# Designing a minibinder for a ribbon-helix-helix protein

The target is a ribbon-helix-helix domain-containing protein from unclassified Azospirillum.

Target sequence: MKTNKIAIVFTLCETPMTVELEEEFWDGLQDVAACQNTDLATLVERLNCRRGAESLTSALRMFAISYYRSAAKAQESGAVLLRAN

Starting binder: SEEEEEEETPEERKKREAEVEAEATRALKNLGVNPAEIRRILKEAWKEVDKDSSDDEIEAIVFLVQLKFLRKKTGMSAREAQLALLKGAEAN

Predicted complex (target, then binder):
Amino acid sequence: MKTNKIAIVFTLCETPMTVELEEEFWDGLQDVAACQNTDLATLVERLNCRRGAESLTSALRMFAISYYRSAAKAQESGAVLLRAN
Amino acid sequence: SEEEEEEETPEERKKREAEVEAEATRALKNLGVNPAEIRRILKEAWKEVDKDSSDDEIEAIVFLVQLKFLRKKTGMSAREAQLALLKGAEAN
Repeated sequence: MKTNKIAIVFTLCETPMTVELEEEFWDGLQDVAACQNTDLATLVERLNCRRGAESLTSALRMFAISYYRSAAKAQESGAVLLRAN
Repeated sequence: SEEEEEEETPEERKKREAEVEAEATRALKNLGVNPAEIRRILKEAWKEVDKDSSDDEIEAIVFLVQLKFLRKKTGMSAREAQLALLKGAEAN
């Protein structure tokens, strides 16, 4: 199981931390970062600061899923024209 | 008397698993996956879920196994597969 996990090291709160996530979730987070005109490291740091009781990996996965859930709804509600495919 | 409360009861865990399974079944059905294949996909996903997995981990693992299946079967990109699955789950 867990065979597709990719580990990336971030400096979070001046501490190096290794984050392991599946490739699919890294792809989603990269899309979010691009959409927000930022980079992956900044996005991860922000989510780490705001995660509350969740582990960082759980927060990252759920954020990525939420992004695609919103995108799917936008496509369905007529945002297809704005999406440009 | 108990000193500490447990975080999640077996009943709450079973309810959450049923909700995740129902959403996944709906998504795959809407994408035209036959019932036998859906059963295999979900069986594989449940093998990956640990007894101590959090609610978010359960949802993510089930979603991930669906993504792997769909990408292998259709050749979709990761982005296309994620959108297709989530559109299927939202079926109007």

All structures and outcomes here are predicted by models, and none has been checked by experiment.

## The binder and the target's helical face

What happens with E23N in binder helix 1 and A60L in helix 3? Computed binding goes down, so the starting design remains the reference, the best design so far. Neither design has a reliable placement on the target, so contacts cannot explain the drop.

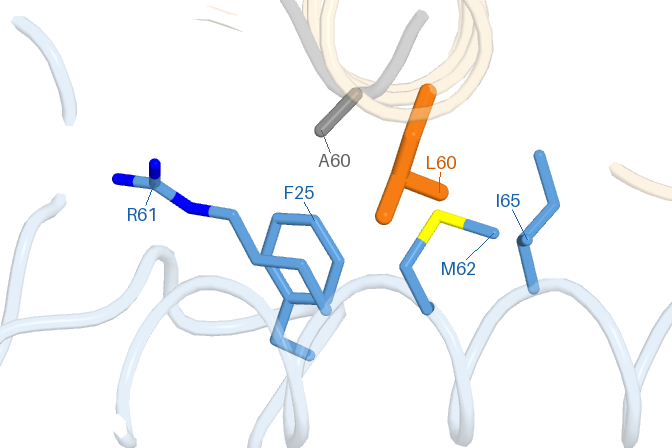
A60L with target F25, R61, M62 and I65, showing the old side chain in gray, the new one in orange and target residues in blue. Only one of the repeated predictions is pictured each time, with dashes for its possible hydrogen bonds; the text goes by what most predictions agree on, which may be fewer bonds.

Does E5N, in a binder loop, make a difference? Computed binding is essentially unchanged, and the reference stays. The mutation removes a negative charge, but the binding arrangement remains uncertain.

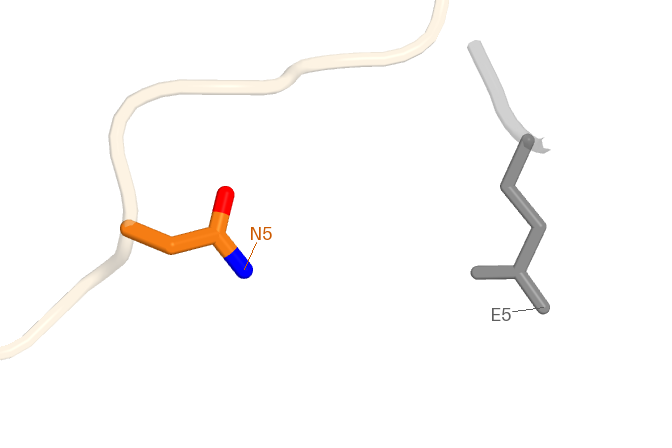
E5N, with the old binder laid onto the new pose and no target residue near enough to draw.

What about Q82F in helix 4? It is predicted to stabilize the complex greatly, and this variant becomes the reference. The binder now has a defined position, with F82 against target F25, G28, A64, I65 and Y68. This largely nonpolar patch probably suits an aromatic ring much better than glutamine's polar amide.

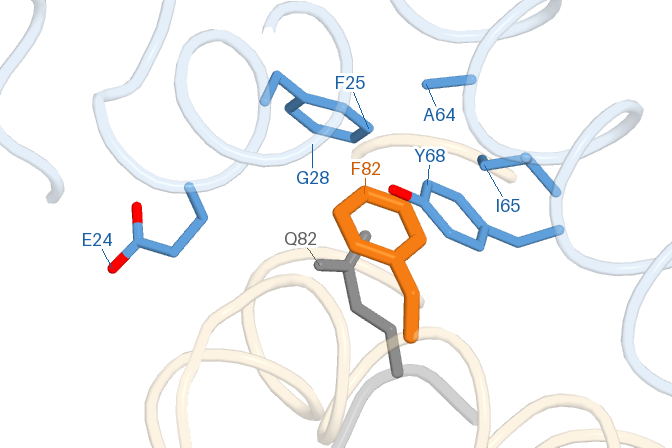
Q82F among target E24, F25, G28, A64, I65 and Y68.

How does the binder fare with R71Y in helix 3 and R79L in helix 4? The pair is computed to be strongly unfavorable and is dropped. In the reference, binder R71 forms a salt bridge with target D27, while binder R79 rests against target D31 and Y68. The variant no longer docks convincingly. Positive charge seems to matter beside these aspartates, although the two mutations cannot be separated.

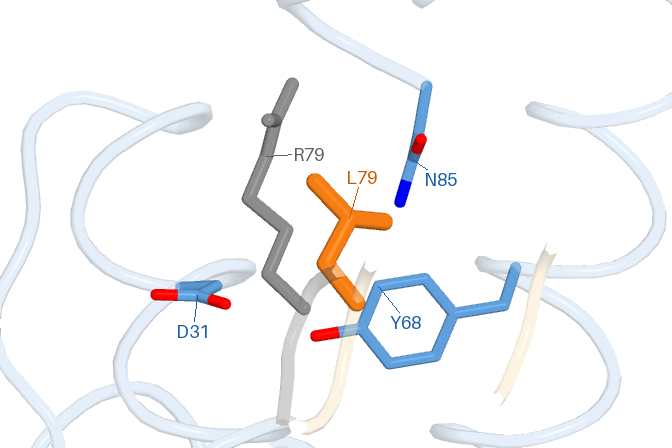
R79L beside target D31, Y68 and N85.

What does adding a hydroxyl through F82Y do? It is predicted to destabilize the complex, so F82 stays. Binder Y82 hydrogen-bonds to the backbone of target E24 and still meets target G28, A64 and Y68, but loses F25 and I65. Binder R79 also gains a salt bridge to target D31. The lost nonpolar packing apparently outweighs these polar gains.

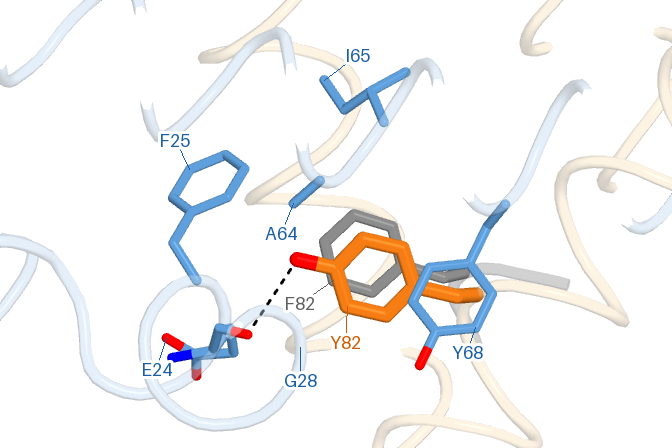
F82Y with target E24, F25, G28, A64, I65 and Y68.

How do L64T in helix 3 and E80Q in helix 4 compare with the reference? Computed binding goes down, and neither is kept. Binder L64 touches target T3, E22, E24 and F25, whereas threonine reaches only T3. Binder E59 and F82 also lose contact with target M62 and I65, respectively, though binder E48 gains a hydrogen bond to target T3. Position 80 has no lasting contact either way, making L64T the likelier but unproven cause.

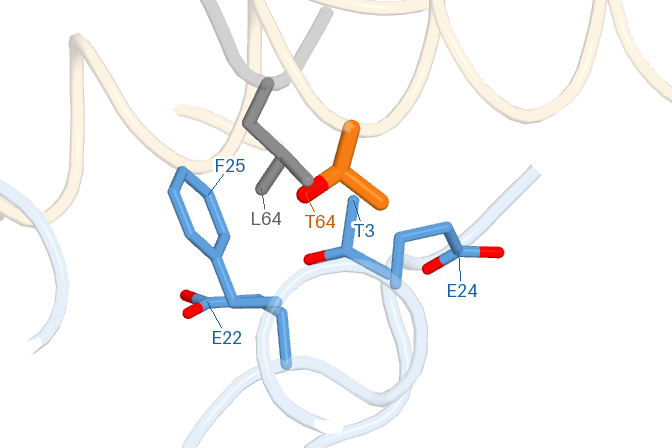
L64T near target T3, E22, E24 and F25.

## Toward the ends of helices 3 and 4

What follows from D56N in helix 3 together with A78I in helix 4? Computed binding goes up, and both enter the reference. Binder D56 sits near the like-charged target E54; asparagine hydrogen-bonds to it instead and keeps the contact with target M62. Isoleucine at 78 extends alanine's contact with target D27 to E24 and G28. Relieved repulsion and fuller packing may both help, even though binder K68 loses target T3 and binder F82 loses target G28.

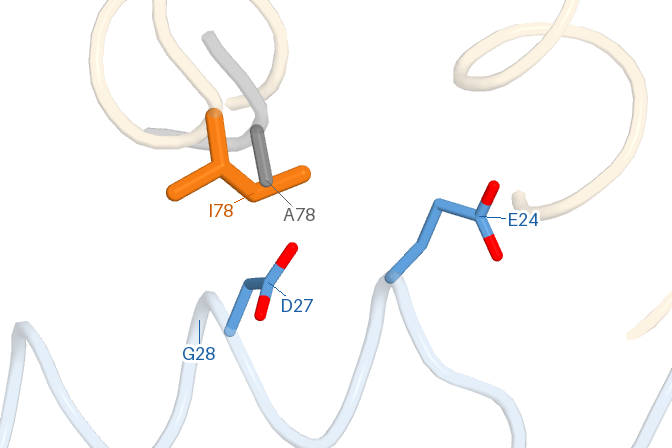
A78I beside target E24, D27 and G28.

How does R79W, a bulky aromatic in helix 4, fare? Computed binding goes down sharply, and R79 is retained. Tryptophan keeps target Y68 and reaches target L82 but gives up D31, while binder A60 loses target F25. Both variants lacking R79 do badly, suggesting that this acidic site prefers a flexible, positive side chain.

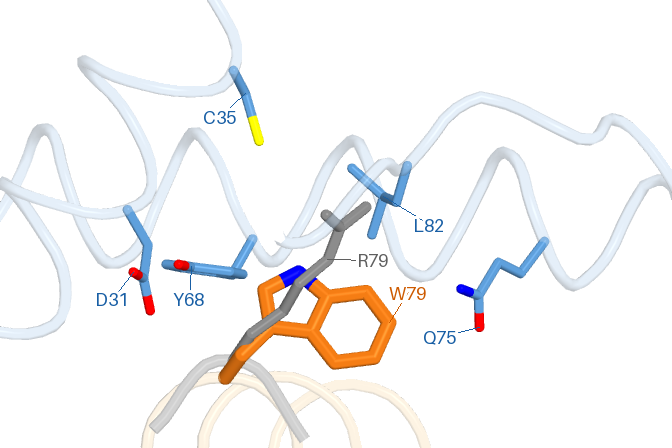
R79W with target D31, C35, Y68, Q75 and L82.

What if the loop mutation E5N accompanies E90M in helix 4? The combination is computed to be favorable and becomes the reference. Binder E90 touches only target K73, while methionine also covers A72. Elsewhere, binder K68 regains target T3 and binder A60 loses target F25. Position 5 makes no stable contact, so methionine's nonpolar packing is the more plausible explanation, but E90M is not tested alone.

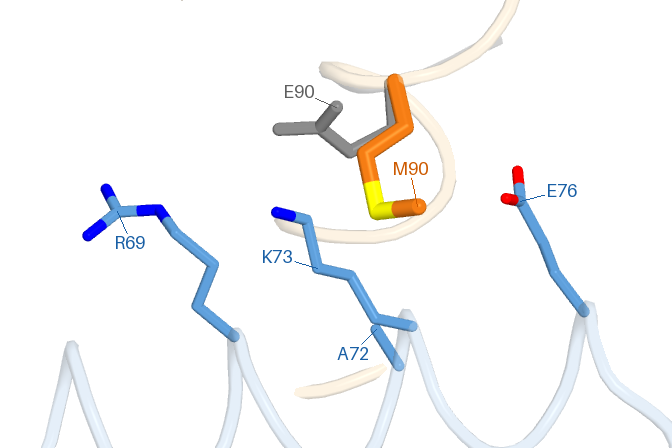
E90M near target R69, A72, K73 and E76.

## The middle of helix 3, and helix 2

What is the effect of shortening a helix 3 side chain with L64A? It is predicted to destabilize the complex and is not adopted. Leucine lies against target E22, E24 and F25, while alanine meets T3 and E22. Farther away, binder E23 loses its salt bridge to target R69, binder N56 its hydrogen bond to target E54, and binder E59 its packing against target M62. Leucine's bulk may help seat the whole binder.

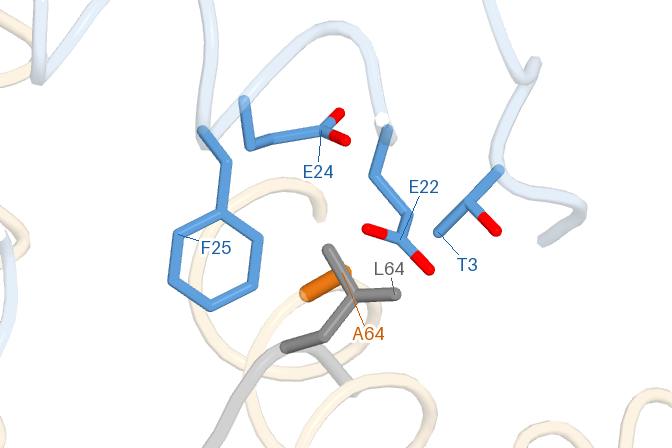
L64A with target T3, E22, E24 and F25.

And if L64A is paired with I41V in helix 2? Computed binding goes down against the reference, which stays in place. Binder A64 now touches target E22 and F25 but misses E24, and position 41 has no persistent target contact. Although binder A60 picks up target F25, the same distant interactions disappear as with L64A alone, pointing again to the missing leucine.

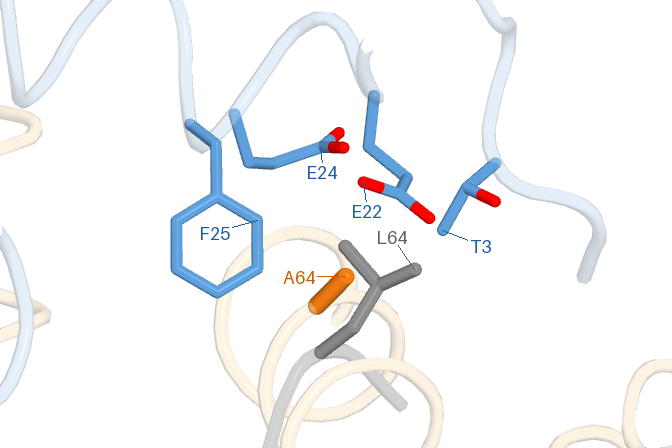
L64A in the variant containing I41V, with target T3, E22, E24 and F25.

What does I41V do by itself? It is computed to be roughly neutral and is not carried forward. Neither side chain steadily engages the target, and binder I78 loses target G28 at little apparent cost. This supports attributing the preceding drop to L64A.

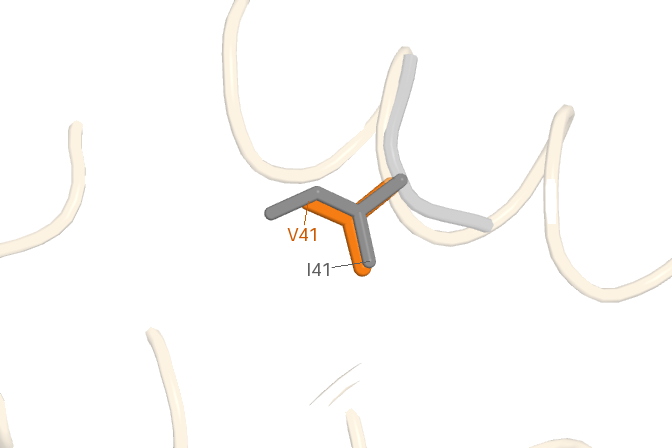
I41V, with no target residue close enough to show.

How does W46A, also in helix 2, affect the design? The mutation is computed to be unfavorable, so tryptophan stays. Neither residue has a consistent target contact, leaving the result unexplained by the interface. The large ring might support the binder's own fold.

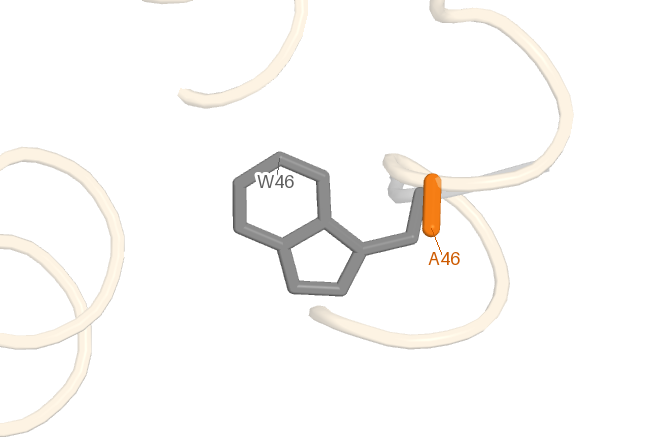
W46A, with no target residue within drawing distance.

## Along the target helix from S58 to A72

What comes of E57D in helix 3 with A91L in the binder's terminal loop? Computed binding holds about level, and the reference is unchanged. Unlike glutamate, binder D57 makes a hydrogen bond to target S58 and a salt bridge to target R61. Position 91 has no regular partner before or after. The new polar bonds may only repay the cost of displacing water.

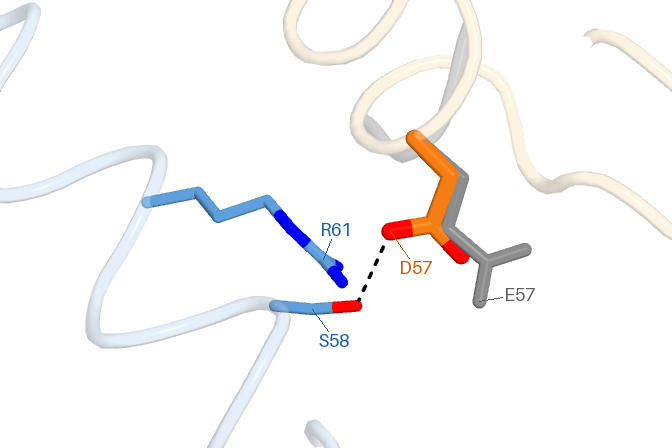
E57D beside target S58 and R61.

How does the complex respond to R40E in helix 2 plus E59L in helix 3? The pair is predicted to destabilize it severely and is discarded. Leucine keeps binder E59's contact with target M62 but cannot form its salt bridge to target R69. The bridges from binder E23 to target R69 and binder R71 to target D27 also vanish, as does binder I78's contact with target G28. New contacts with target T3 and F25 apparently do not compensate. Position 40 reverses charge without any stable target contact.

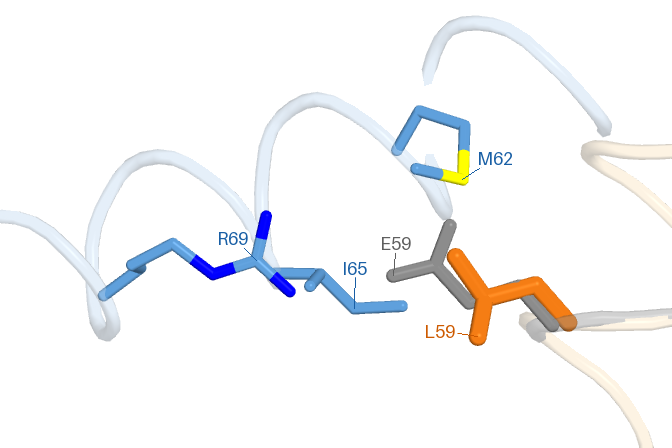
E59L in the variant containing R40E, with target M62, I65 and R69.

What about E59L alone? Computed binding goes down, less steeply than with the pair, and E59 is retained. Leucine again touches target M62 without the bridge to R69, which suggests that the charge matters. Binder K87 gains target E76, while binder K68 loses target T3. R40E appears to deepen the pair's loss, perhaps indirectly.

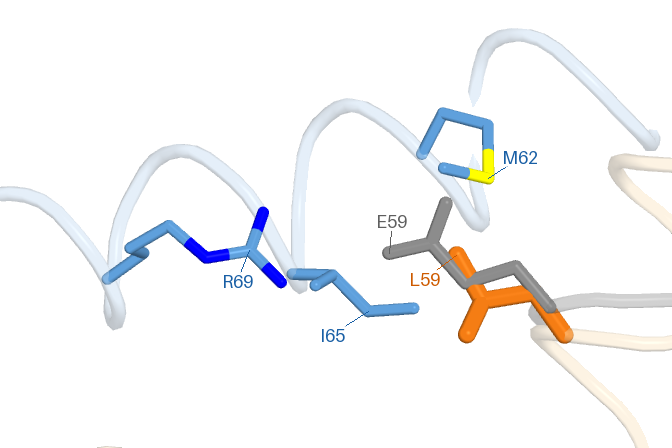
E59L alone, with target M62, I65 and R69.

What do the aromatic mutations L83Y and L86F do in helix 4? Together they are computed to be unfavorable, and both leucines stay. Binder Y83 meets the same target residues as leucine: Y68, A71 and A72. Binder F86 keeps target Y68 and R69 and adds I65. However, binder F82 loses target A64, binder E59 loses target M62, and the bridge from binder E23 to target R69 breaks. One or both rings may crowd neighboring contacts.

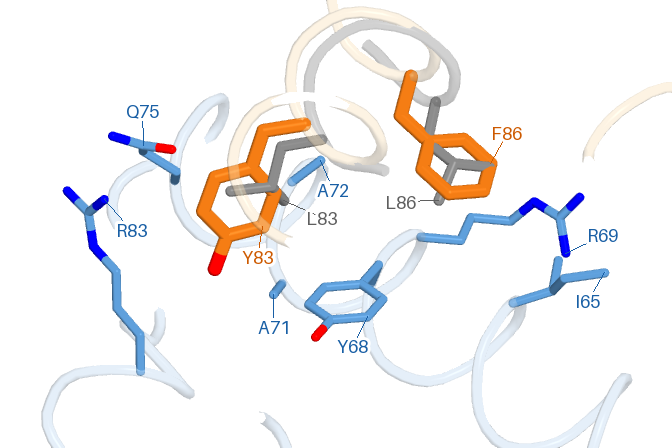
L83Y and L86F with target I65, Y68, R69, A71, A72, Q75 and R83.

## The whole interface

The best design carries E5N, D56N, A78I, Q82F and E90M. Its computed binding is far above that of the start, and its interface is predicted with confidence.

Final binder: SEEENEEETPEERKKREAEVEAEATRALKNLGVNPAEIRRILKEAWKEVDKDSSDNEIEAIVFLVQLKFLRKKTGMSIREAFLALLKGAMAN

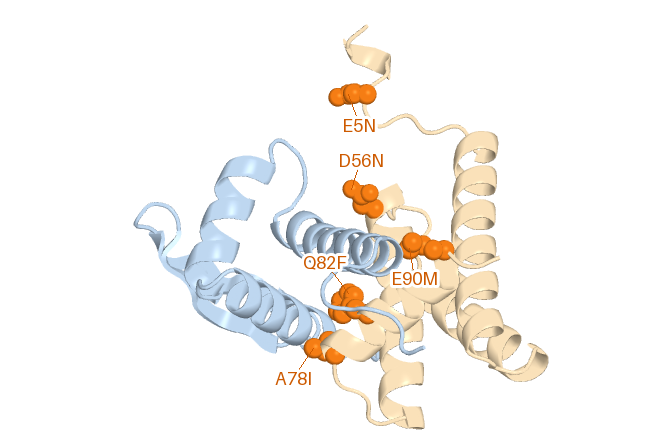
The final complex, with the target pale blue, the binder pale orange and side chains that differ from the start as orange spheres.

The predictions favor a nonpolar center built from binder helices 3 and 4. Its clearest feature is phenylalanine at 82, against target F25, A64, I65 and Y68. Leucines at binder 64, 83 and 86 support it, with F63 and L67 adding contacts not probed here. Binder I78 and M90 extend the packing, though each arrives with another mutation.

Around that center, the models prefer complementary polar groups: binder R71 and R79 facing target D27 and D31, binder E23 and E59 facing target R69, and neutral N56 beside target E54. They argue against adding a hydroxyl at 82, shrinking 64, enlarging 83 and 86 together, trimming W46 to alanine, or trading the charges at 59 and 79 for hydrophobic side chains.